Designing a nanobody against a bacterial HEPN domain-containing protein

Target, a HEPN domain-containing protein: MSEDFASAAVRHFRDGTLLEGERRIPNADQLFGFAAECAIKSALVGLPGCADSGGLARKHVVHIDELWGRAQLQSIQKRYPGLMAVLKGLQQPFADWSTNQRYGPDDIVTEEVLKCHHRAALRVLGSVGLSGVRREE

Starting nanobody, numbered sequentially: QVQLVESGGGLVQAGGTLKLSCAASGSDFILGSMAWYRQAPGKQRELVASIHSDGYISYADSVKGRFTISKDNAENTLYLRMNSLKPEDTAVYYCKAIVKRDNILTAYWGQGTQVTVSS

A model of the two together, with the target as the first chain:
């Protein structure tokens, strides 16, 4: 199994931004959640006690709504103080996010919720040194 | 299930103040975003104010500076303090919450509370 959380985070953020620009709100919102999740996992996978030979430790194999709290570790504070500042400064921004939304009605995610998830994802990516900027060419 | 119950509406003179409440009750749920909407007779329901789970607050331009949204997390209660009320604020005010339960997101609406502002 070859996971690349950093690449996935950037890809999801870029595609989320594209869909948001086209007012495709439910799917853009899903992708911003996945982008934040992958960005946090990219930091965790390189830390002692957060990964083993089989990959990311089981307690961190959760989605962004649970991962936000679980990632608030002393090792994250030491190695990624910018990420910890984001995790502490935004109060559970993905509490209203779920992968099951992909089966839900078109209007469950509002434009305001999408903007909040976008903002949170952008701050997470930046805090771990990942680019969310789409390259034109 | 989850229930939203609004209270605090009534008749008030222009320039007056009201405080609306919306109490959320039920078991085994997480409150996500919450919002106040209003609907005047013959008009579309419109967003008045919202508060996101991370504390981010947004207001409609027509109420900014006059209305204040807040939430009591311990009591699962949403508030709207309305100052400097105008006749055009007359509407039924609805509480909306996005609730996560068993990892499913559902929108719940209250039954509404009438606010009438006399000139």
């Amino acid at each position: 199994m070859s996971e690349d959380f950093a690449s996935a985070a950037v890809r999801h953020f870029r595609d989320g931004t594209l869909l948001e620009g086209e007012r495709r709100i439910p799917n853009a919102d899903q992708l911003f959640g996945f982008a934040a999740e992958c960005a946090i996992k990219s930091a965790l996978v390189g830390l002692p006690g957060c990964a083993d030979s089989g990959g990311l430790a089981r307690k961190h194999v959760v989605h962004i709504d649970e991962l936000w709290g679980r990632a608030q570790l002393q090792s994250i504070q030491k190695r990624y103080p910018g990420l910890m500042a984001v995790l502490k400064g935004l109060q559970q921004p993905f509490a209203d996010w779920s992968t099951n939304q992909r089966y839900g009605p078109d209007d469950i995610v509002t434009e305001e919720v999408l903007k909040c998830h976008h903002r949170a994802a952008l701050r997470v990516l930046g805090s771990v040194g990942l680019s969310g900027v789409r390259r034109e060419e | 299930q989850v229930q939203l119950v609004e209270s605090g509406g009534g008749l008030v003179q222009a320039g007056g103040t009201l405080k609306l409440s919306c109490a959320a009750s039920g078991s085994d749920f997480i409150l996500g975003s919450m919002a106040w909407y209003r609907q005047a007779p013959g008009k579309q329901r419109e967003l008045v104010a919202s508060i996101h789970s991370d504390g981010y607050i947004s207001y409609a331009d027509s109420v900014k500076g006059r209305f204040t949204i807040s939430k009591d997390n311990a009591e699962n209660t949403l508030y709207l303090r309305m100052n400097s009320l105008k006749p055009e604020d007359t509407a039924v005010y609805y509480c909306k919450a996005i609730v996560k339960r068993d990892n499913i997101l559902t929108a719940y609406w209250g039954q509404g509370t009438q606010v009438t502002v006399s000139s």

All structures and binding effects described here were computed, and none was measured.

Step 1. The first mutation was N103W, in the binder's CDR3. The asparagine had hydrogen-bonded to target S98 through its side chain, and to target S98 and N100 through its backbone. Predicted affinity fell, so the starting design remained the running best. Tryptophan kept the backbone bonds and lay against target E66, which apparently did not make up for the lost side-chain bond.

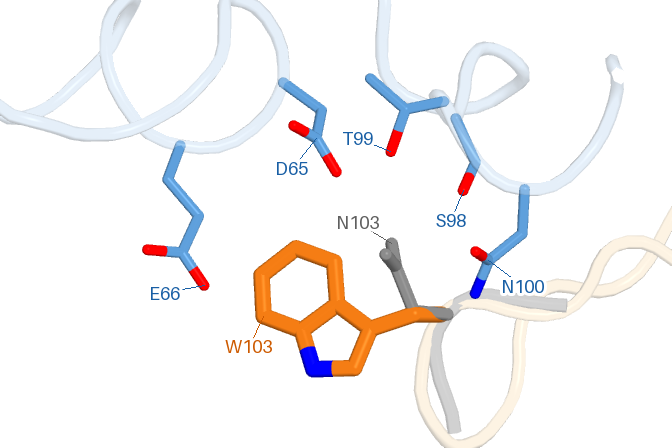
N103W near target E66, S98 and N100, with the old side chain gray, the new one orange and target residues blue. Each close-up shows one of several predicted models, with close polar atoms joined by dashes; the text counts only contacts that most of the models share.

Step 2. T106S trimmed a CDR3 threonine that only grazed target I108. Predicted binding was essentially unchanged, and the mutation was not kept. Serine grazed the same residue, suggesting that the missing methyl group mattered little.

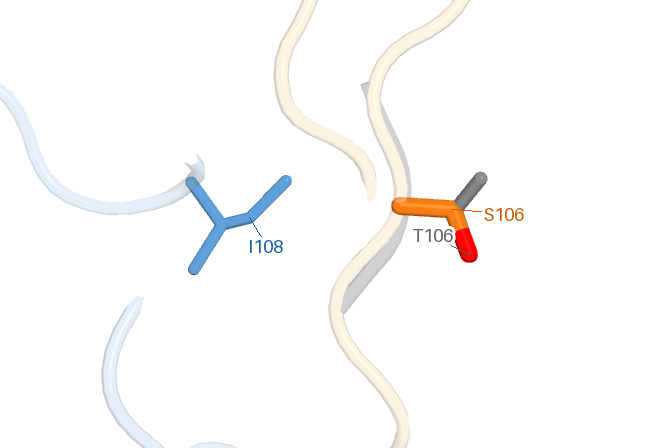
T106S beside target I108.

Step 3. G32E replaced a CDR1 glycine in faint contact with target D96. The variant was far less likely to bind, by the model, and was dropped. It could not be placed reliably on the target. Glutamate probably brought unwanted bulk and a like charge close to that aspartate.

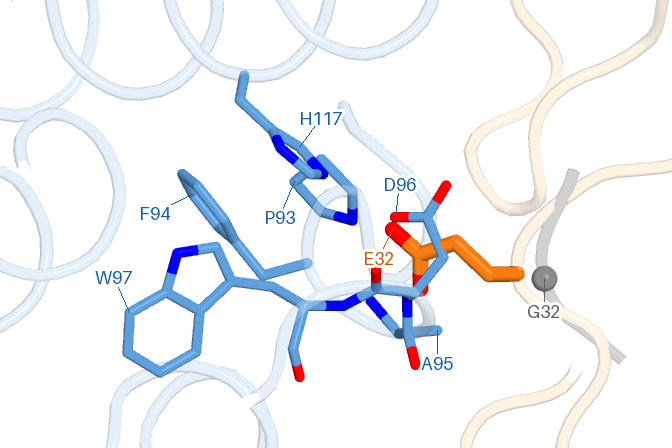
G32E laid onto the earlier design's pose, near target A95, D96 and W97.

Step 4. I30L/S53I/L105S altered all three CDRs. Binder I30 had brushed target A95, binder S53 had hydrogen-bonded to the backbone of target Q92, and binder L105 had rested on target D96, S98 and Q101. Predicted affinity fell sharply, and the set was discarded. No dependable complex emerged. Losing the serine's bond or the leucine's packing could have been responsible, but the effects were not separable.

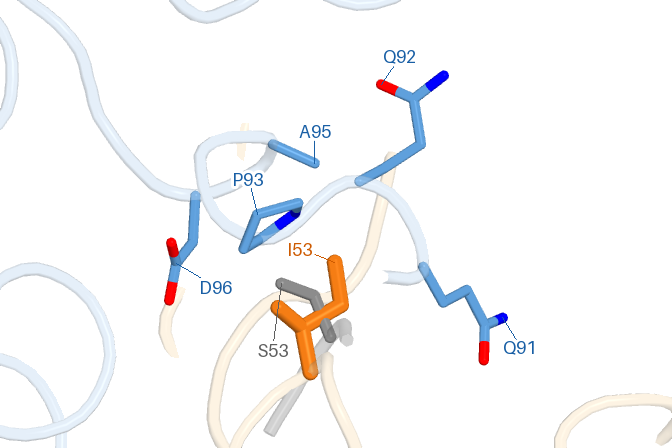
S53I near target Q92, P93 and D96.

Step 5. Next came D54N/N103S/I104M. In CDR2, D54 had formed a salt bridge with target R119, a backbone bond with target Q91 and packing contacts with target Q91 and P93. In CDR3, N103 had bonded to target S98 and N100, while I104 skimmed the latter. The combination was predicted to diminish binding and was set aside. Methionine packed against target N100, but the salt bridge and the side-chain bond to target S98 disappeared, plausibly outweighing that gain.

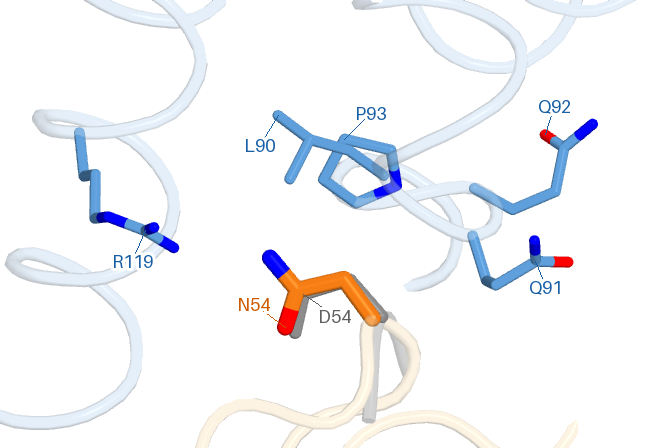
D54N near target Q91, P93 and R119.

Step 6. N103L swapped the CDR3 asparagine bonded to target S98 and N100 for a nonpolar residue of similar size. Predicted affinity fell, and the asparagine stayed. Leucine retained only the backbone bond to target S98. Like tryptophan and serine, it lacked the side-chain bond, which therefore seemed useful in the starting design.

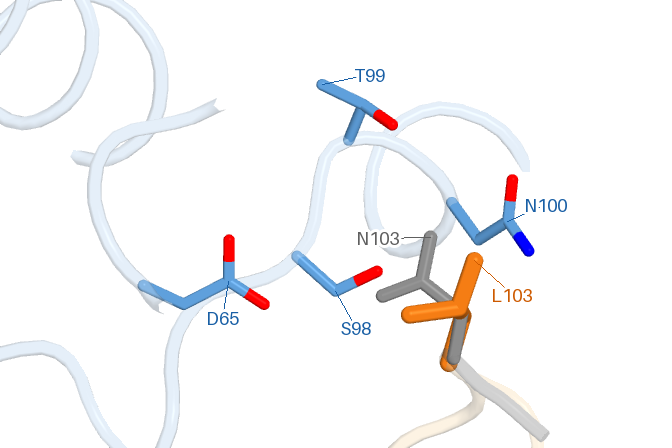
N103L near target S98 and N100.

Step 7. D54Q/S58H/T106V changed the binder's salt-bridge partner for target R119, plus CDR2 and CDR3 residues that lightly touched target E112 and I108, respectively. By the model, this variant was less likely to bind, and it was not retained. Glutamine still contacted target L90, Q91 and P93, and histidine leaned on target E112. However, the salt bridge was gone, as was binder S53's bond to target Q92. The missing charge was again a possible cause.

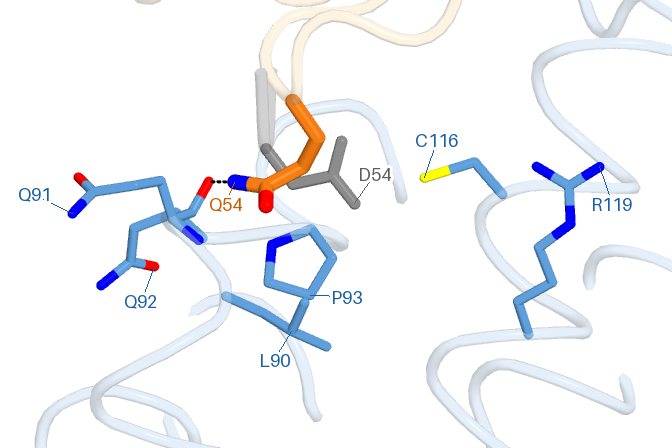
D54Q near target L90, Q91, P93 and R119.

Step 8. Y56S shrank a CDR2 tyrosine that had lain against target C116. The mutation was predicted to boost binding, and this design became the running best. Serine hydrogen-bonded to target R119. Binder S33 gained backbone and side-chain bonds to target D96, and binder S50 bonded to target E112, while binder H52 let go of target P93 and D96. Removing the ring may have let the loops settle into a better polar network.

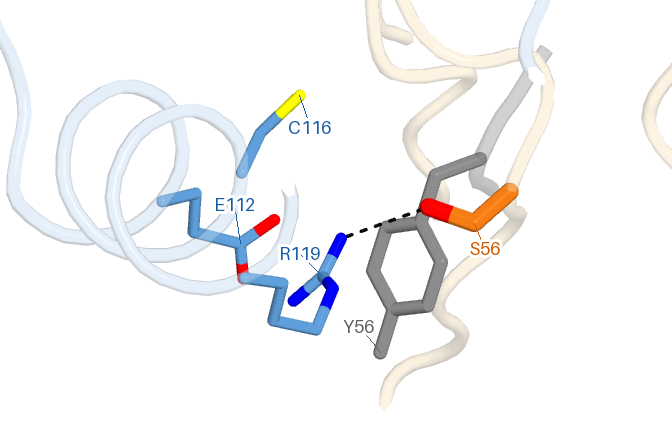
Y56S near target E112, C116 and R119.

Step 9. On the Y56S background, I98T replaced a CDR3 isoleucine packed against target D96. Predicted affinity fell, so isoleucine was kept. Threonine preserved that contact and binder L105 reached target I108, but binder S33 lost its side-chain bond to target D96. The larger isoleucine may have helped hold that bond in place.

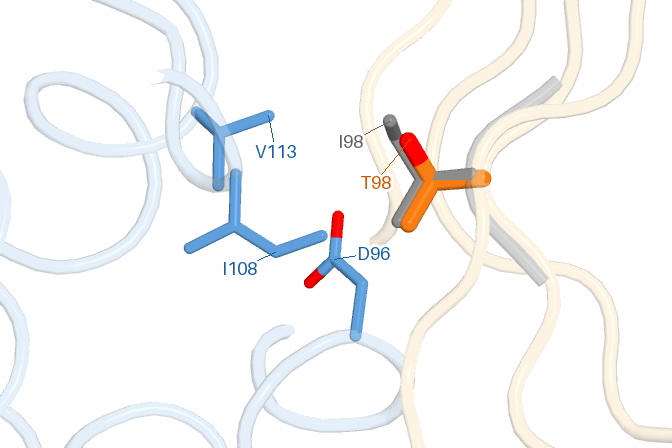
I98T near target D96, I108 and V113.

Step 10. S50Y/I104S/T106R replaced a CDR2 serine hydrogen-bonded to target E112, along with CDR3 residues in marginal contact with target N100 and I108. Predicted affinity rose, and all three mutations joined Y56S in the running best. Tyrosine packed against target E112, and binder H52 gained bonds to that glutamate's side chain and backbone, although binder S53 lost bonds to the backbone of target Q92 and P93. The new CDR3 residues stayed peripheral. A closer fit around the glutamate was a likely explanation, though no mutation was tested alone.

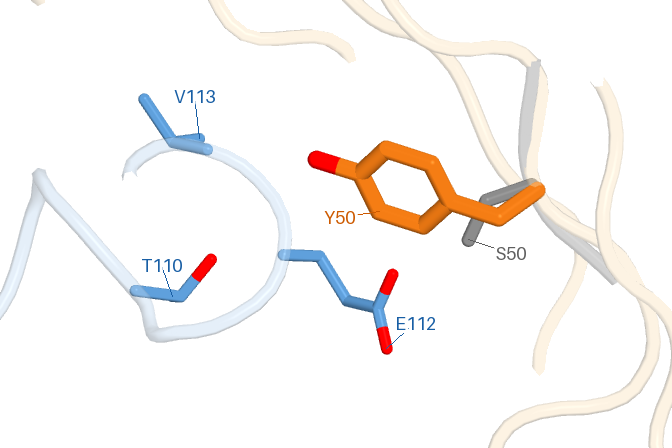
S50Y near target T110, E112 and V113.

Step 11. D54R reversed the charge of the CDR2 aspartate, which now lay against target L90, P93 and C116 while bonding to target Q91 and R119. It was predicted to diminish binding greatly and was rejected. The model found no convincing arrangement for the complex. A long, positive side chain probably repelled target R119 and crowded the site, consistent with the earlier losses in variants lacking this acid.

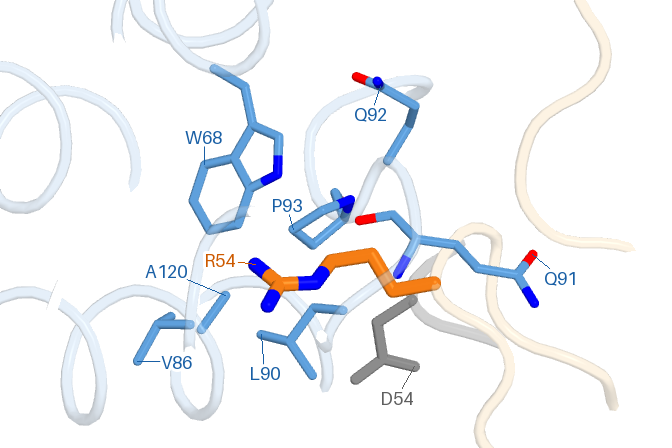
D54R laid onto the earlier design's pose, near target L90, Q91 and P93.

Step 12. S33V/I98K/S104Y changed the CDR1 serine bonded to target D96, the CDR3 isoleucine resting on it, and a CDR3 serine just touching target S98. Predicted affinity fell steeply, leaving the running best unchanged. No trustworthy structure was available to explain why. Valine could not have supplied serine's hydroxyl bond, but either of the other mutations might also have contributed.

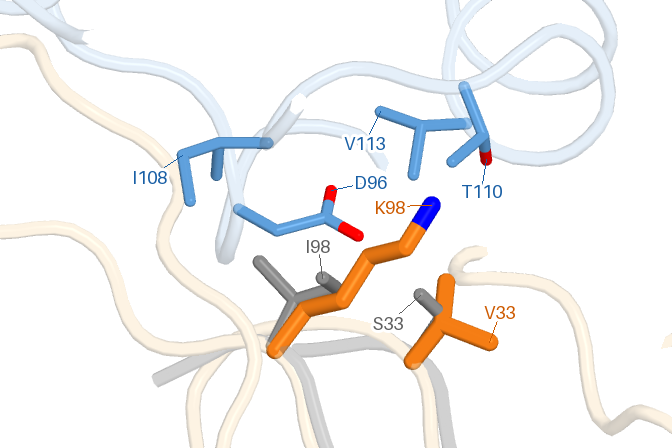
I98K and S33V laid onto the earlier design's pose, near target D96, I108 and V113.

Step 13. I98Y/N103Q/A107D lay entirely in CDR3. The old residues had, respectively, packed against target D96, made backbone bonds to target S98 and N100, and brushed target I108. The model rated the variant much less likely to bind, and it was dropped. Its placement was uncertain. Tyrosine may have been too bulky, or the new aspartate unwelcome near an acidic surface.

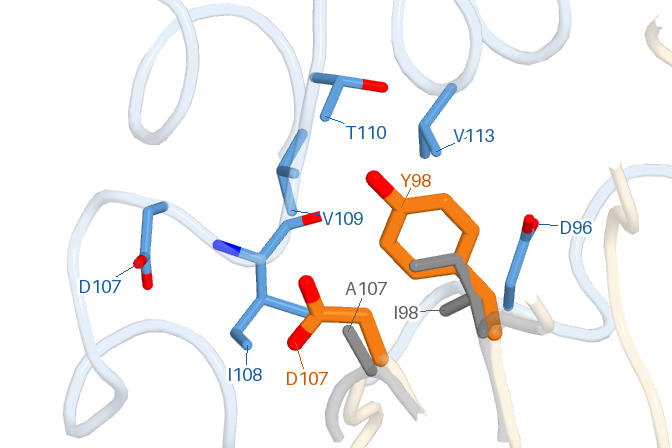
I98Y and A107D laid onto the earlier design's pose, near target D96, D107 and I108.

Step 14. S33P replaced the CDR1 serine that held target D96 through both backbone and side chain. Predicted affinity fell a long way, and serine was retained. The new contacts could not be assigned with confidence. Proline has neither a backbone NH nor a hydroxyl, so it presumably removed both bonds, and it may also have distorted the loop.

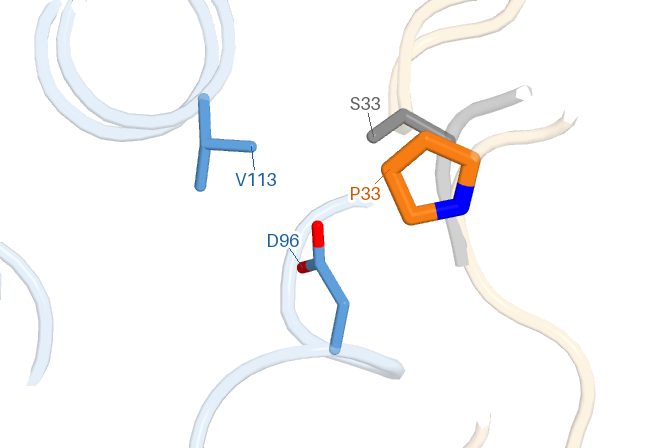
S33P laid onto the earlier design's pose, near target D96 and V113.

Step 15. L105I exchanged a CDR3 leucine, nestled against target D96, W97, S98 and Q101, for its isomer. This was predicted to diminish binding severely and was not kept. Isoleucine held those contacts except the one with target Q101. Binder L47's packing and one of binder H52's bonds to target E112 also vanished, while binder S53 regained a bond to target P93. Branching nearer the backbone may have shifted the fit, though these modest changes did not fully explain so large a loss.

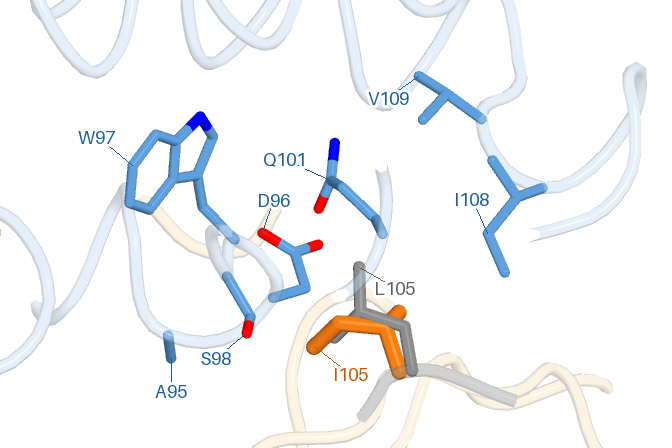
L105I near target D96, W97, S98 and Q101.

Step 16. S53Y/D54S/S56Y reworked CDR2. Binder S53 had contacted target P93 and D96, binder D54 had gripped the loop around target Q91, and both D54 and S56 of the binder had bonded to target R119. Predicted affinity fell heavily, and the running best stood. The salt bridge disappeared, binder Y53 made only glancing contacts, and binder Y56 lay on target C116 and R119. Binder H52 returned to target D96 as binder S33 lost its bonds there. This reversed the shift in step 8, hinting at a role for the restored tyrosine, although its effect was not isolated.

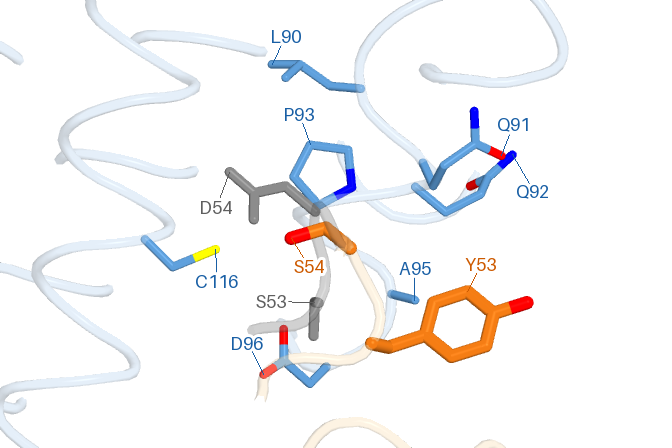
D54S and S53Y near target Q91, Q92, P93 and D96.

The best design overall came from step 10 and carried S50Y/Y56S/I104S/T106R. Its interface was modelled with confidence, and its predicted binding was far better than that of the starting nanobody.

Final sequence: QVQLVESGGGLVQAGGTLKLSCAASGSDFILGSMAWYRQAPGKQRELVAYIHSDGSISYADSVKGRFTISKDNAENTLYLRMNSLKPEDTAVYYCKAIVKRDNSLRAYWGQGTQVTVSS

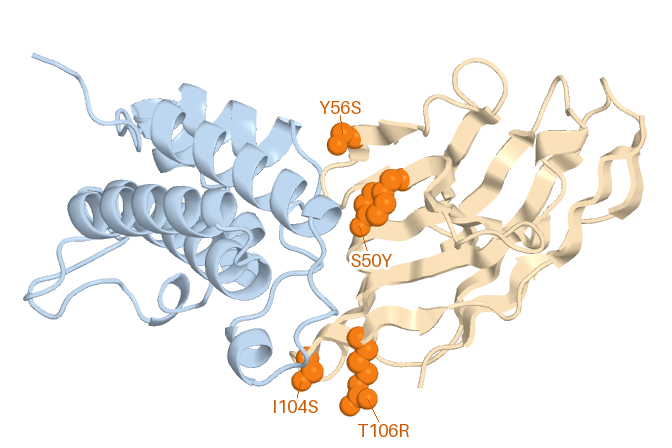
The final complex, with the target pale blue, the binder pale orange and side chains that differ from the start as orange spheres.

Against this target, the predictions favored a polar network supported by closely fitted packing. Target R119 was best served by aspartate at binder position 54 and a small, polar serine at 56. Target D96 took hydrogen bonds from binder S33 and S53, with binder I98 and L105 packed alongside; at 105, even isoleucine was a poor substitute. Target E112 was held by binder L47, Y50 and H52, though the tyrosine was only tested with other mutations. Binder K100, never varied, formed a salt bridge with target D65 and bonded to the backbone of target A95 and W97. Asparagine remained preferred at binder position 103, although only its backbone bonds to target S98 and N100 persisted in the final design.

The predictions disfavored glutamate at binder position 32, proline at 33, removal or reversal of the charge at 54, a bulky tyrosine at 56, and the tested replacements of the aliphatic side chains at 98 and 105. The peripheral binder positions 104 and 106 appeared to leave more room for change.